The binder covers a mixed surface on a bacterial NADPH-dependent 7-cyano-7-deazaguanine reductase. Strands offer exposed leucine, proline and phenylalanine near a glutamate, and a neighboring helix carries tyrosine and leucine among charged side chains.

The target sequence is MKKEILEVFDNTFPGRDYTIEIVNPEFTSVCPITALPDFGTIIIRYIPDKSCVELKSLKYYFLEFRNAGIFYENITNTILDDLTSVLQPREMTVITQWKARGGITETVSVTWPQKQ

We start from this two-helix, 64-residue minibinder: QTEFERFMQYLANRYLARQEAIVYRARHEEDEEEEERLFEEIYELTRVSIQRFERLYDEYEENN

Every structure and every effect on binding here is a computed prediction, and none has been measured.

The first round pairs Y15->Q with F39->P. Binder Y15 rests on target P37 and F39, while the binder's own F39 lies against target K59, Y60 and L63. When you put these swaps in, predicted affinity falls sharply, so we keep the starting design. No reliable complex emerges. Proline probably disrupts the second helix, though both swaps remove aromatic packing.

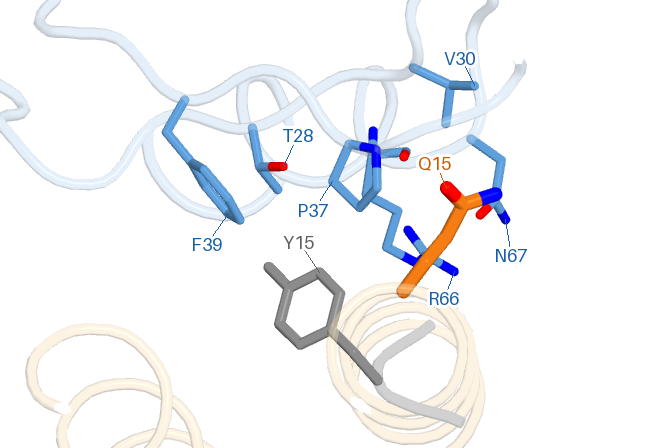
Y15->Q overlaid on the earlier pose near target P37 and F39, with the old side chain gray, the new one orange and target residues blue. Each close-up shows one of several predicted models, with close polar atoms joined by dashes; a bond that most other predictions lack is treated as absent in the text.

Next we examine R27->E and E36->N. Binder R27 leans on target Y60 and forms a salt bridge with E64, and binder E36 pairs with target K59. Predicted binding is essentially unaffected, and neither swap is kept. Both bridges disappear, and the new E27 still touches target Y60 but faces the like charge of E64. These bridges seem dispensable, perhaps because water screens them.

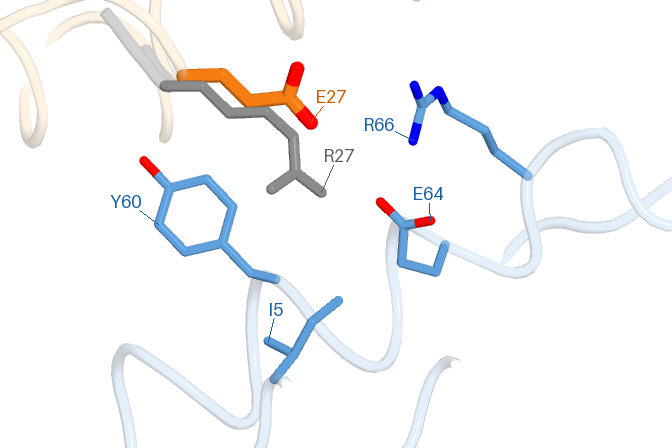
R27->E beside target Y60, E64 and R66.

E20->V and V23->S come with Y57->F and E61->F. Binder E20 pairs with target R66, and binder V23 covers target L63 and R66; the other two only graze target L36 and G102. Relative to the best design so far, the set seems to strongly disfavor the modelled complex and is dropped. With no dependable pose, I can only suspect the lost grip around target R66.

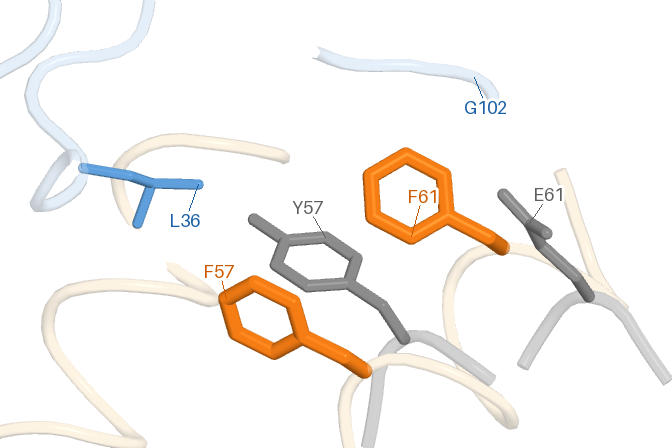
Y57->F and E61->F overlaid on the earlier pose near target L36 and G102.

Now take I50->R and Y57->Q in the second helix, where binder I50 sits on target F39 and binder Y57 brushes target L36. Put them in and predicted affinity rises substantially, making this the best design so far. R50 keeps the contact with target F39, Q57 skims target R101, and binder E54 and D58 now reach target K99, by packing and a salt bridge respectively. Arginine may suit this spot because its long stem can cover a ring while its tip stays solvated, but either swap could be responsible.

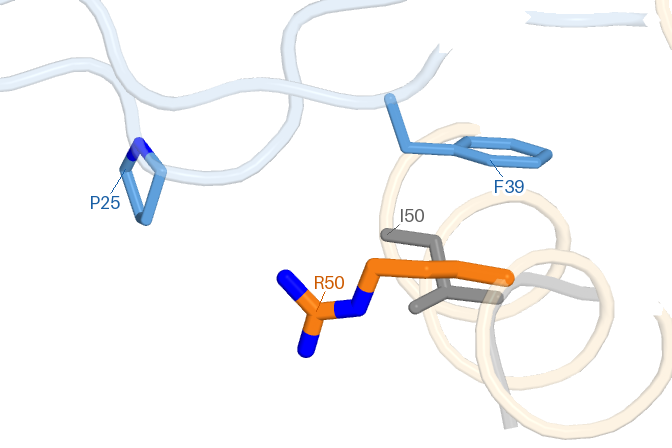
I50->R beside target P25 and F39.

On that background we examine A12->I, A26->S, Y43->F and R50->G. In order, the old residues touch target P37, hydrogen-bond through the backbone to Y60, lie against E26 and K59, and cover F39. Computed binding is greatly diminished, and the set is discarded. S26 adds a hydrogen bond to target Y60, but I12 leaves target P37, F43 keeps only target E26, and G50 holds nothing. Salt bridges to target E26 and K99 also go. Glycine may loosen the helix, and isoleucine may crowd an alanine-sized site.

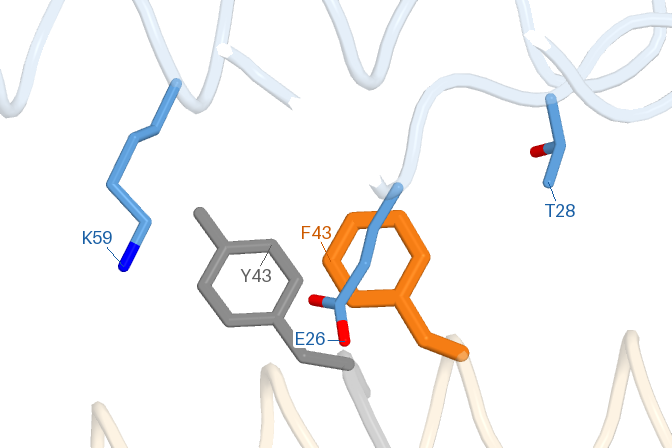
Y43->F among target E26, T28 and K59.

The next round combines V23->T, E32->K, E35->D and F39->S. Binder V23 touches target R66, binder E32 grazes target K56, binder E35 grips target K56 and Y60, and binder F39 spans target K59, Y60 and L63. Against the best design so far, these are predicted to disfavor the complex heavily, so none stays. T23 still packs and D35 retains its polar bonds, but K32 has no steady partner and S39 offers only a hydrogen bond to target K59. Losing the ring against the target helix is my leading explanation.

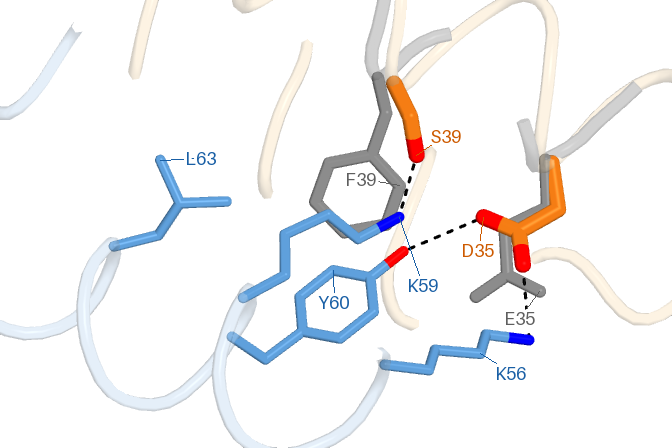
F39->S and E35->D facing target K56, K59, Y60 and L63.

E20->D shortens the partner of target R66, and R50->F replaces the arginine lying on target F39. With both in the binder, predicted affinity falls, and we leave them behind. D20 keeps the salt bridge and adds a hydrogen bond to target N67, while F50 touches target F39 and K99. However, binder E54 and D58 lose target K99, and binder E61 loses its bond to the target G102 backbone, which may outweigh the gains.

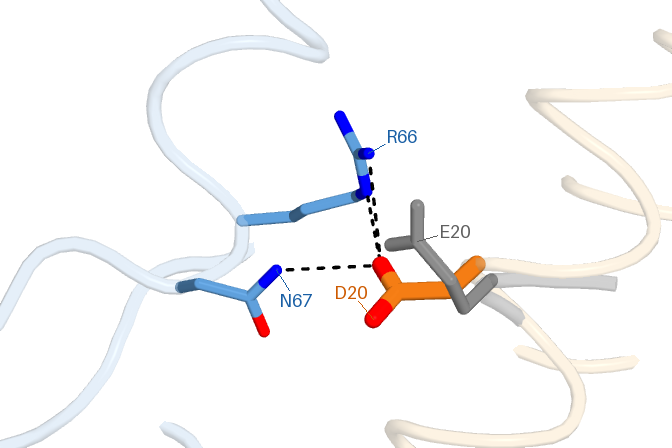
E20->D beside target R66 and N67.

Here we examine V23->L, A26->L, Y43->F and R47->K. The first two positions meet target R66 and Y60; binder Y43 touches target E26 and K59, and binder R47 forms a salt bridge with that same glutamate. Modelled binding hardly changes, and the set is not adopted. L23 covers target L63 and R66, L26 rests on target Y60, F43 meets target P25 and E26, and K47 touches the glutamate without bridging. Added packing may offset the lost polar bonds.

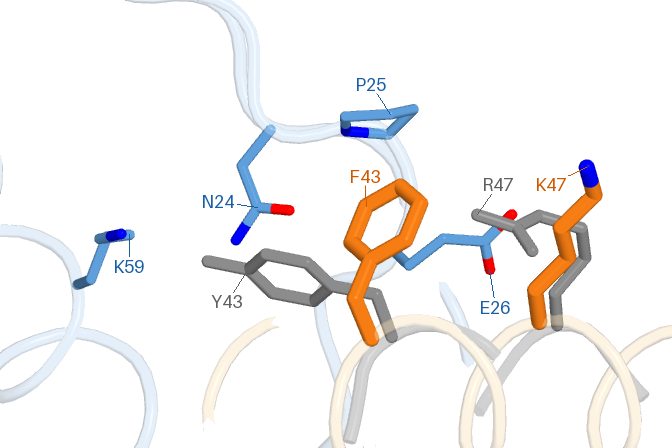
Y43->F and R47->K near target P25, E26 and K59.

Q19->L and R50->P alter residues resting on target R66 and F39, respectively. Compared with the best design so far, the pair seems to work strongly against the predicted complex and is rejected. The binder cannot be placed with confidence. A proline within the second helix is the obvious suspect, although the leucine cannot be cleared.

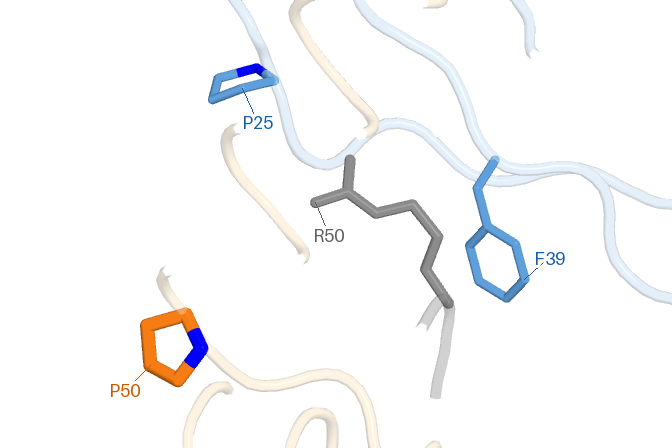
R50->P overlaid on the earlier pose near target P25 and F39.

Further along that helix are F53->L and E54->Q. Binder F53 covers target P37 and F39, and binder E54 lies against target K99. When you make both swaps, predicted affinity drops, so neither is retained. L53 reaches the same partners, but Q54 only skims the lysine. A smaller nonpolar surface or the missing negative charge could account for it.

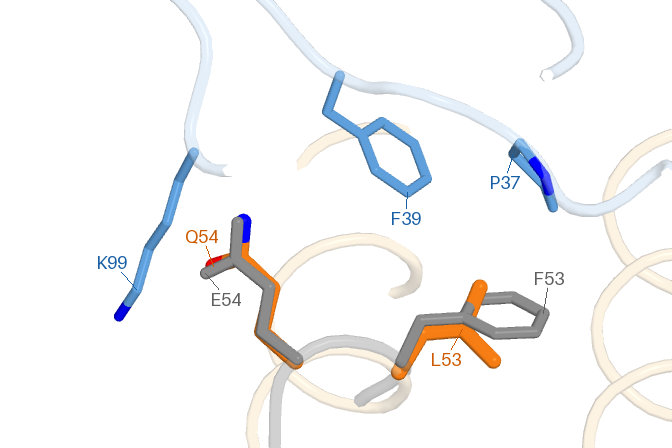
F53->L and E54->Q beside target P37, F39 and K99.

Then come Q9->H, E20->N, Y43->F and T46->I. Binder Q9 skims target T34, A35 and L36, and binder E20 pairs with target R66. Binder Y43 and T46 share target E26, also touching target K59 and F39 respectively. Predicted binding is enhanced by the four together, and this becomes the best design so far.

H9 hydrogen-bonds to the target T34 backbone and settles against A35 and L36, while N20 holds target R66 by a hydrogen bond. F43 lies on target K59 and L63, and I46 spans target E26, T28 and F39. Binder L16 gains target R66 and N67 as binder Y15 loses its packing. Better nonpolar coverage plausibly helps, but no swap is isolated, and F43 has already appeared in a losing set and a neutral one.

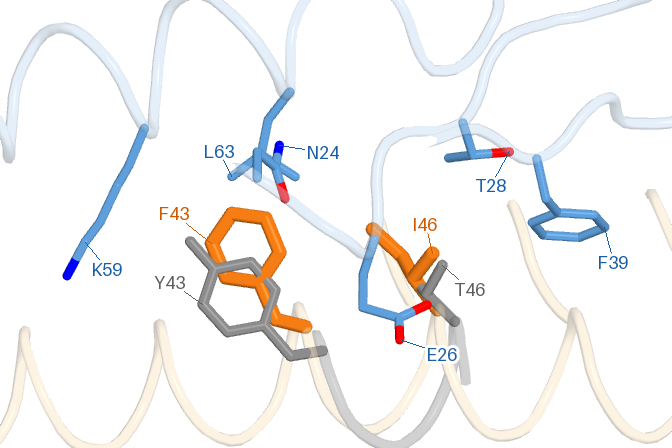
T46->I and Y43->F among target E26, T28, F39, K59 and L63.

We turn to R27->N, F39->K, I46->H and F53->I. Binder R27 meets target Y60 and E64, and binder F39 spans target K56, K59, Y60 and L63. Binder I46 and F53 share target F39, also touching T28 and P37 respectively. Relative to the best design so far, the set appears to disfavor the modelled complex severely and is dropped. The pose shifts: N27 lets go and K39 keeps only target Y60, although H46 hydrogen-bonds to target T28 and I53 retains its partners. Lysine probably sits poorly among the target's own lysines.

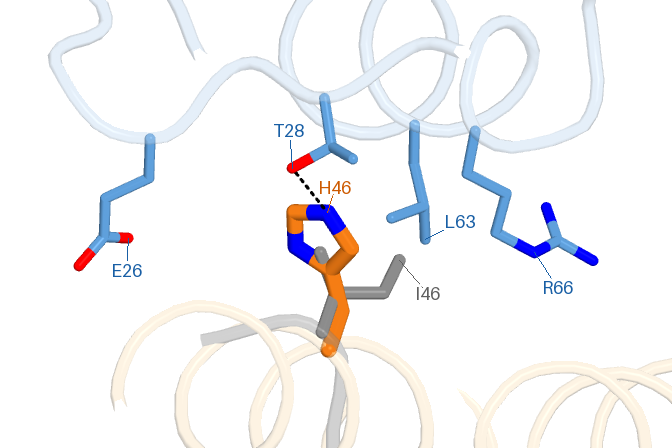
I46->H near target E26, T28, L63 and R66, with the old binder overlaid on the new pose.

H9->Q, N20->E, R50->I and Q57->Y restore four starting residues. Binder H9 and N20 hydrogen-bond to target T34 and R66, binder R50 now bridges to target E26 while covering target F39, and binder Q57 rests on target R101. Put these in and expected affinity falls steeply, so the best design so far stands. Q9 keeps the backbone bond, E20 pairs with target R66, I50 still packs, and Y57 hydrogen-bonds to target R101. Those contacts hardly explain the drop, though binder M8, V23 and A26 all lose interactions, which may reflect poorer seating.

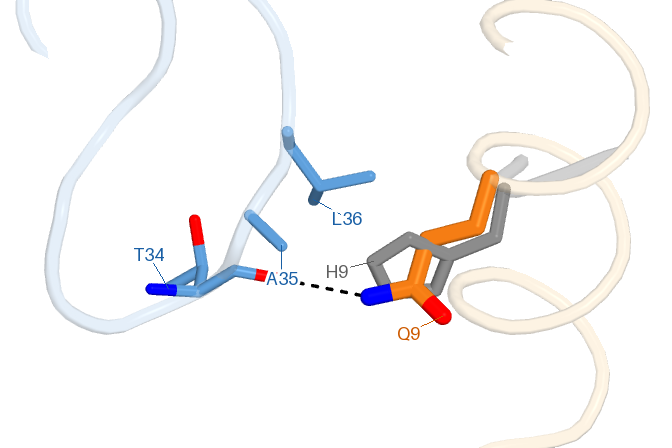
H9->Q beside target T34, A35 and L36.

Here we examine R14->E and Y24->E, at first-helix positions with no lasting hold on the target. Computed binding is about the same, and we pass on both. Neither glutamate finds a partner, which probably explains the tolerance.

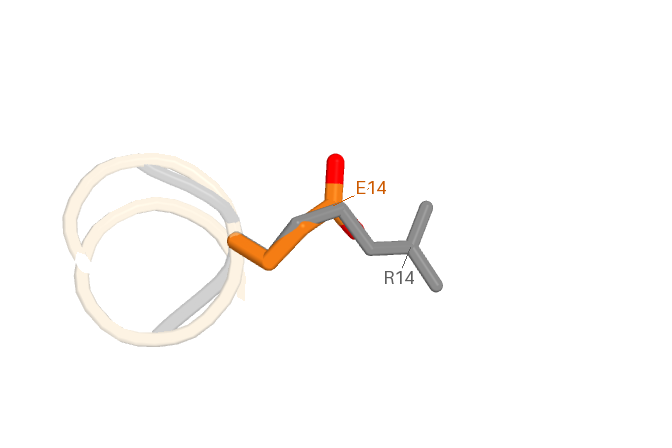
R14->E, with no target residue near enough to draw.

Q19->W, V23->W, E35->W and I42->F all add rings. Binder Q19 grazes target T28 and R66, binder V23 touches target R66, binder E35 bonds to target K56 and Y60, and binder I42 covers target L63. The set is predicted to strongly disfavor complex formation and is discarded. No trustworthy pose remains, and I suspect so much bulk holds the helices off the surface.

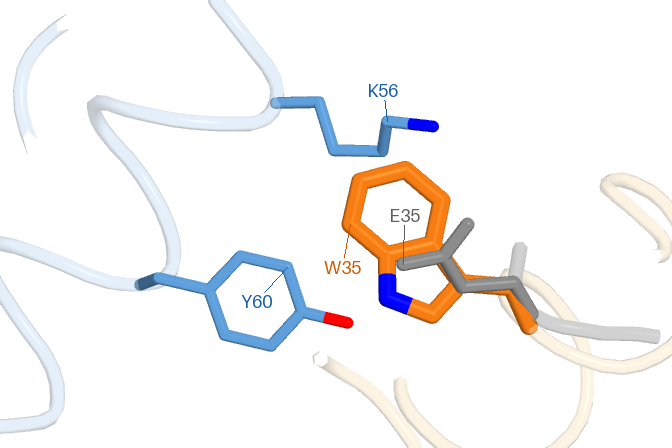
E35->W overlaid on the earlier pose near target K56 and Y60.

Another round joins Q19->L, R25->E, R50->S and Q51->R. Binder Q19 brushes target T28 and R66, binder R50 engages target E26 and F39, and the other two have no regular partner. With these in, predicted affinity plunges, and none is kept. The binder's placement becomes uncertain. Serine is probably too short to do the arginine's work, though every set altering Q19 has also lost its pose.

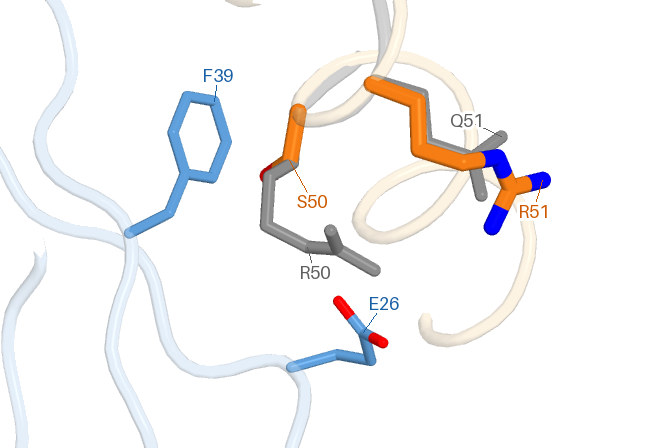
R50->S and Q51->R overlaid on the earlier pose near target E26 and F39.

Next are E35->L and S49->F. Binder E35 forms a salt bridge with target K56 and a hydrogen bond with Y60, while binder S49 grazes target F39. Modelled binding is diminished, and the pair is set aside. L35 merely leans on target K56, which binder E32 now bridges, and F49 covers target P37 and F39. The added packing may not repay the loss of E35's polar bonds.

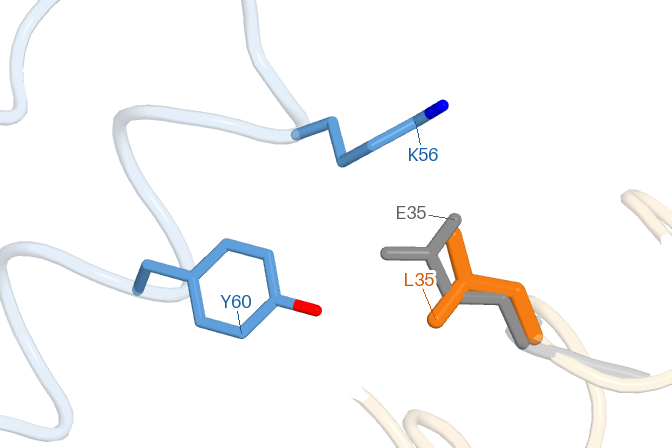
E35->L beside target K56 and Y60.

L16->Q changes a residue lying on target R66 and N67, and R25->E changes one without a steady partner. Relative to the best design so far, they seem to leave the predicted complex unaffected and are not adopted. Q16 touches and hydrogen-bonds to target N67, perhaps an even trade for the leucine's packing, and E25 stays unengaged.

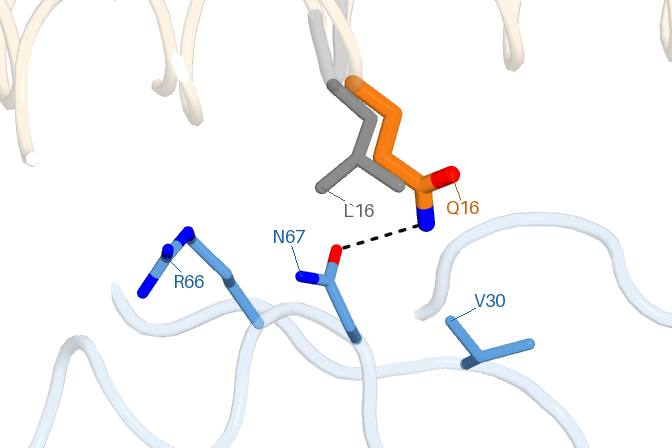
L16->Q near target V30, R66 and N67.

The best design overall carries Q9->H, E20->N, Y43->F, T46->I, I50->R and Y57->Q. Its interface is confidently modelled, and it is predicted to bind far better than the start.

Its sequence is QTEFERFMHYLANRYLARQNAIVYRARHEEDEEEEERLFEEIFELIRVSRQRFERLQDEYEENN

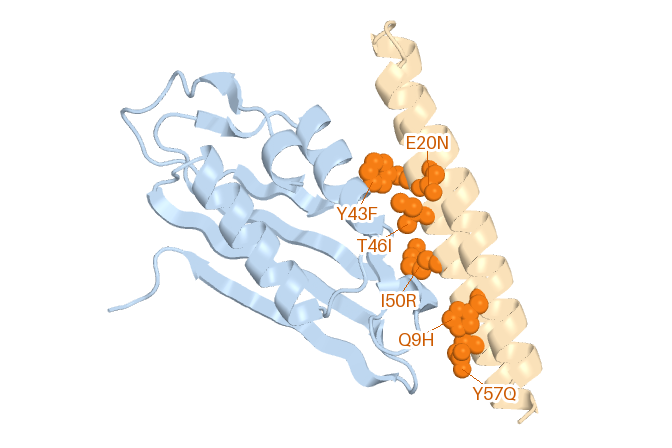
The whole final complex, target pale blue and binder pale orange, with side chains that differ from the start as orange spheres.

For this target, the predictions favor a nonpolar stripe along the binder's second helix. Binder F39, I42 and F43 cover the target helix around L63, while binder I46 and F53 cover the strand surface around target T28, P37 and F39. Arginine suits binder position 50, where it both packs and pairs with target E26, and every set replacing it fares worse. Glutamine at 57 accompanies it, along with acidic residues near target K99.

Around that core, the predictions favor binder E35 for target K56 and Y60, histidine at 9 for the target T34 backbone, asparagine at 20 for target R66, and probably a small residue at 12 over target P37. Binder positions 14, 16, 24, 25, 27 and 36 look more forgiving. Because the swaps always come in groups, these assignments are inferences. On that evidence, avoid proline or glycine within the second helix, polar or charged replacements for binder F39, and clusters of bulky rings facing the target helix.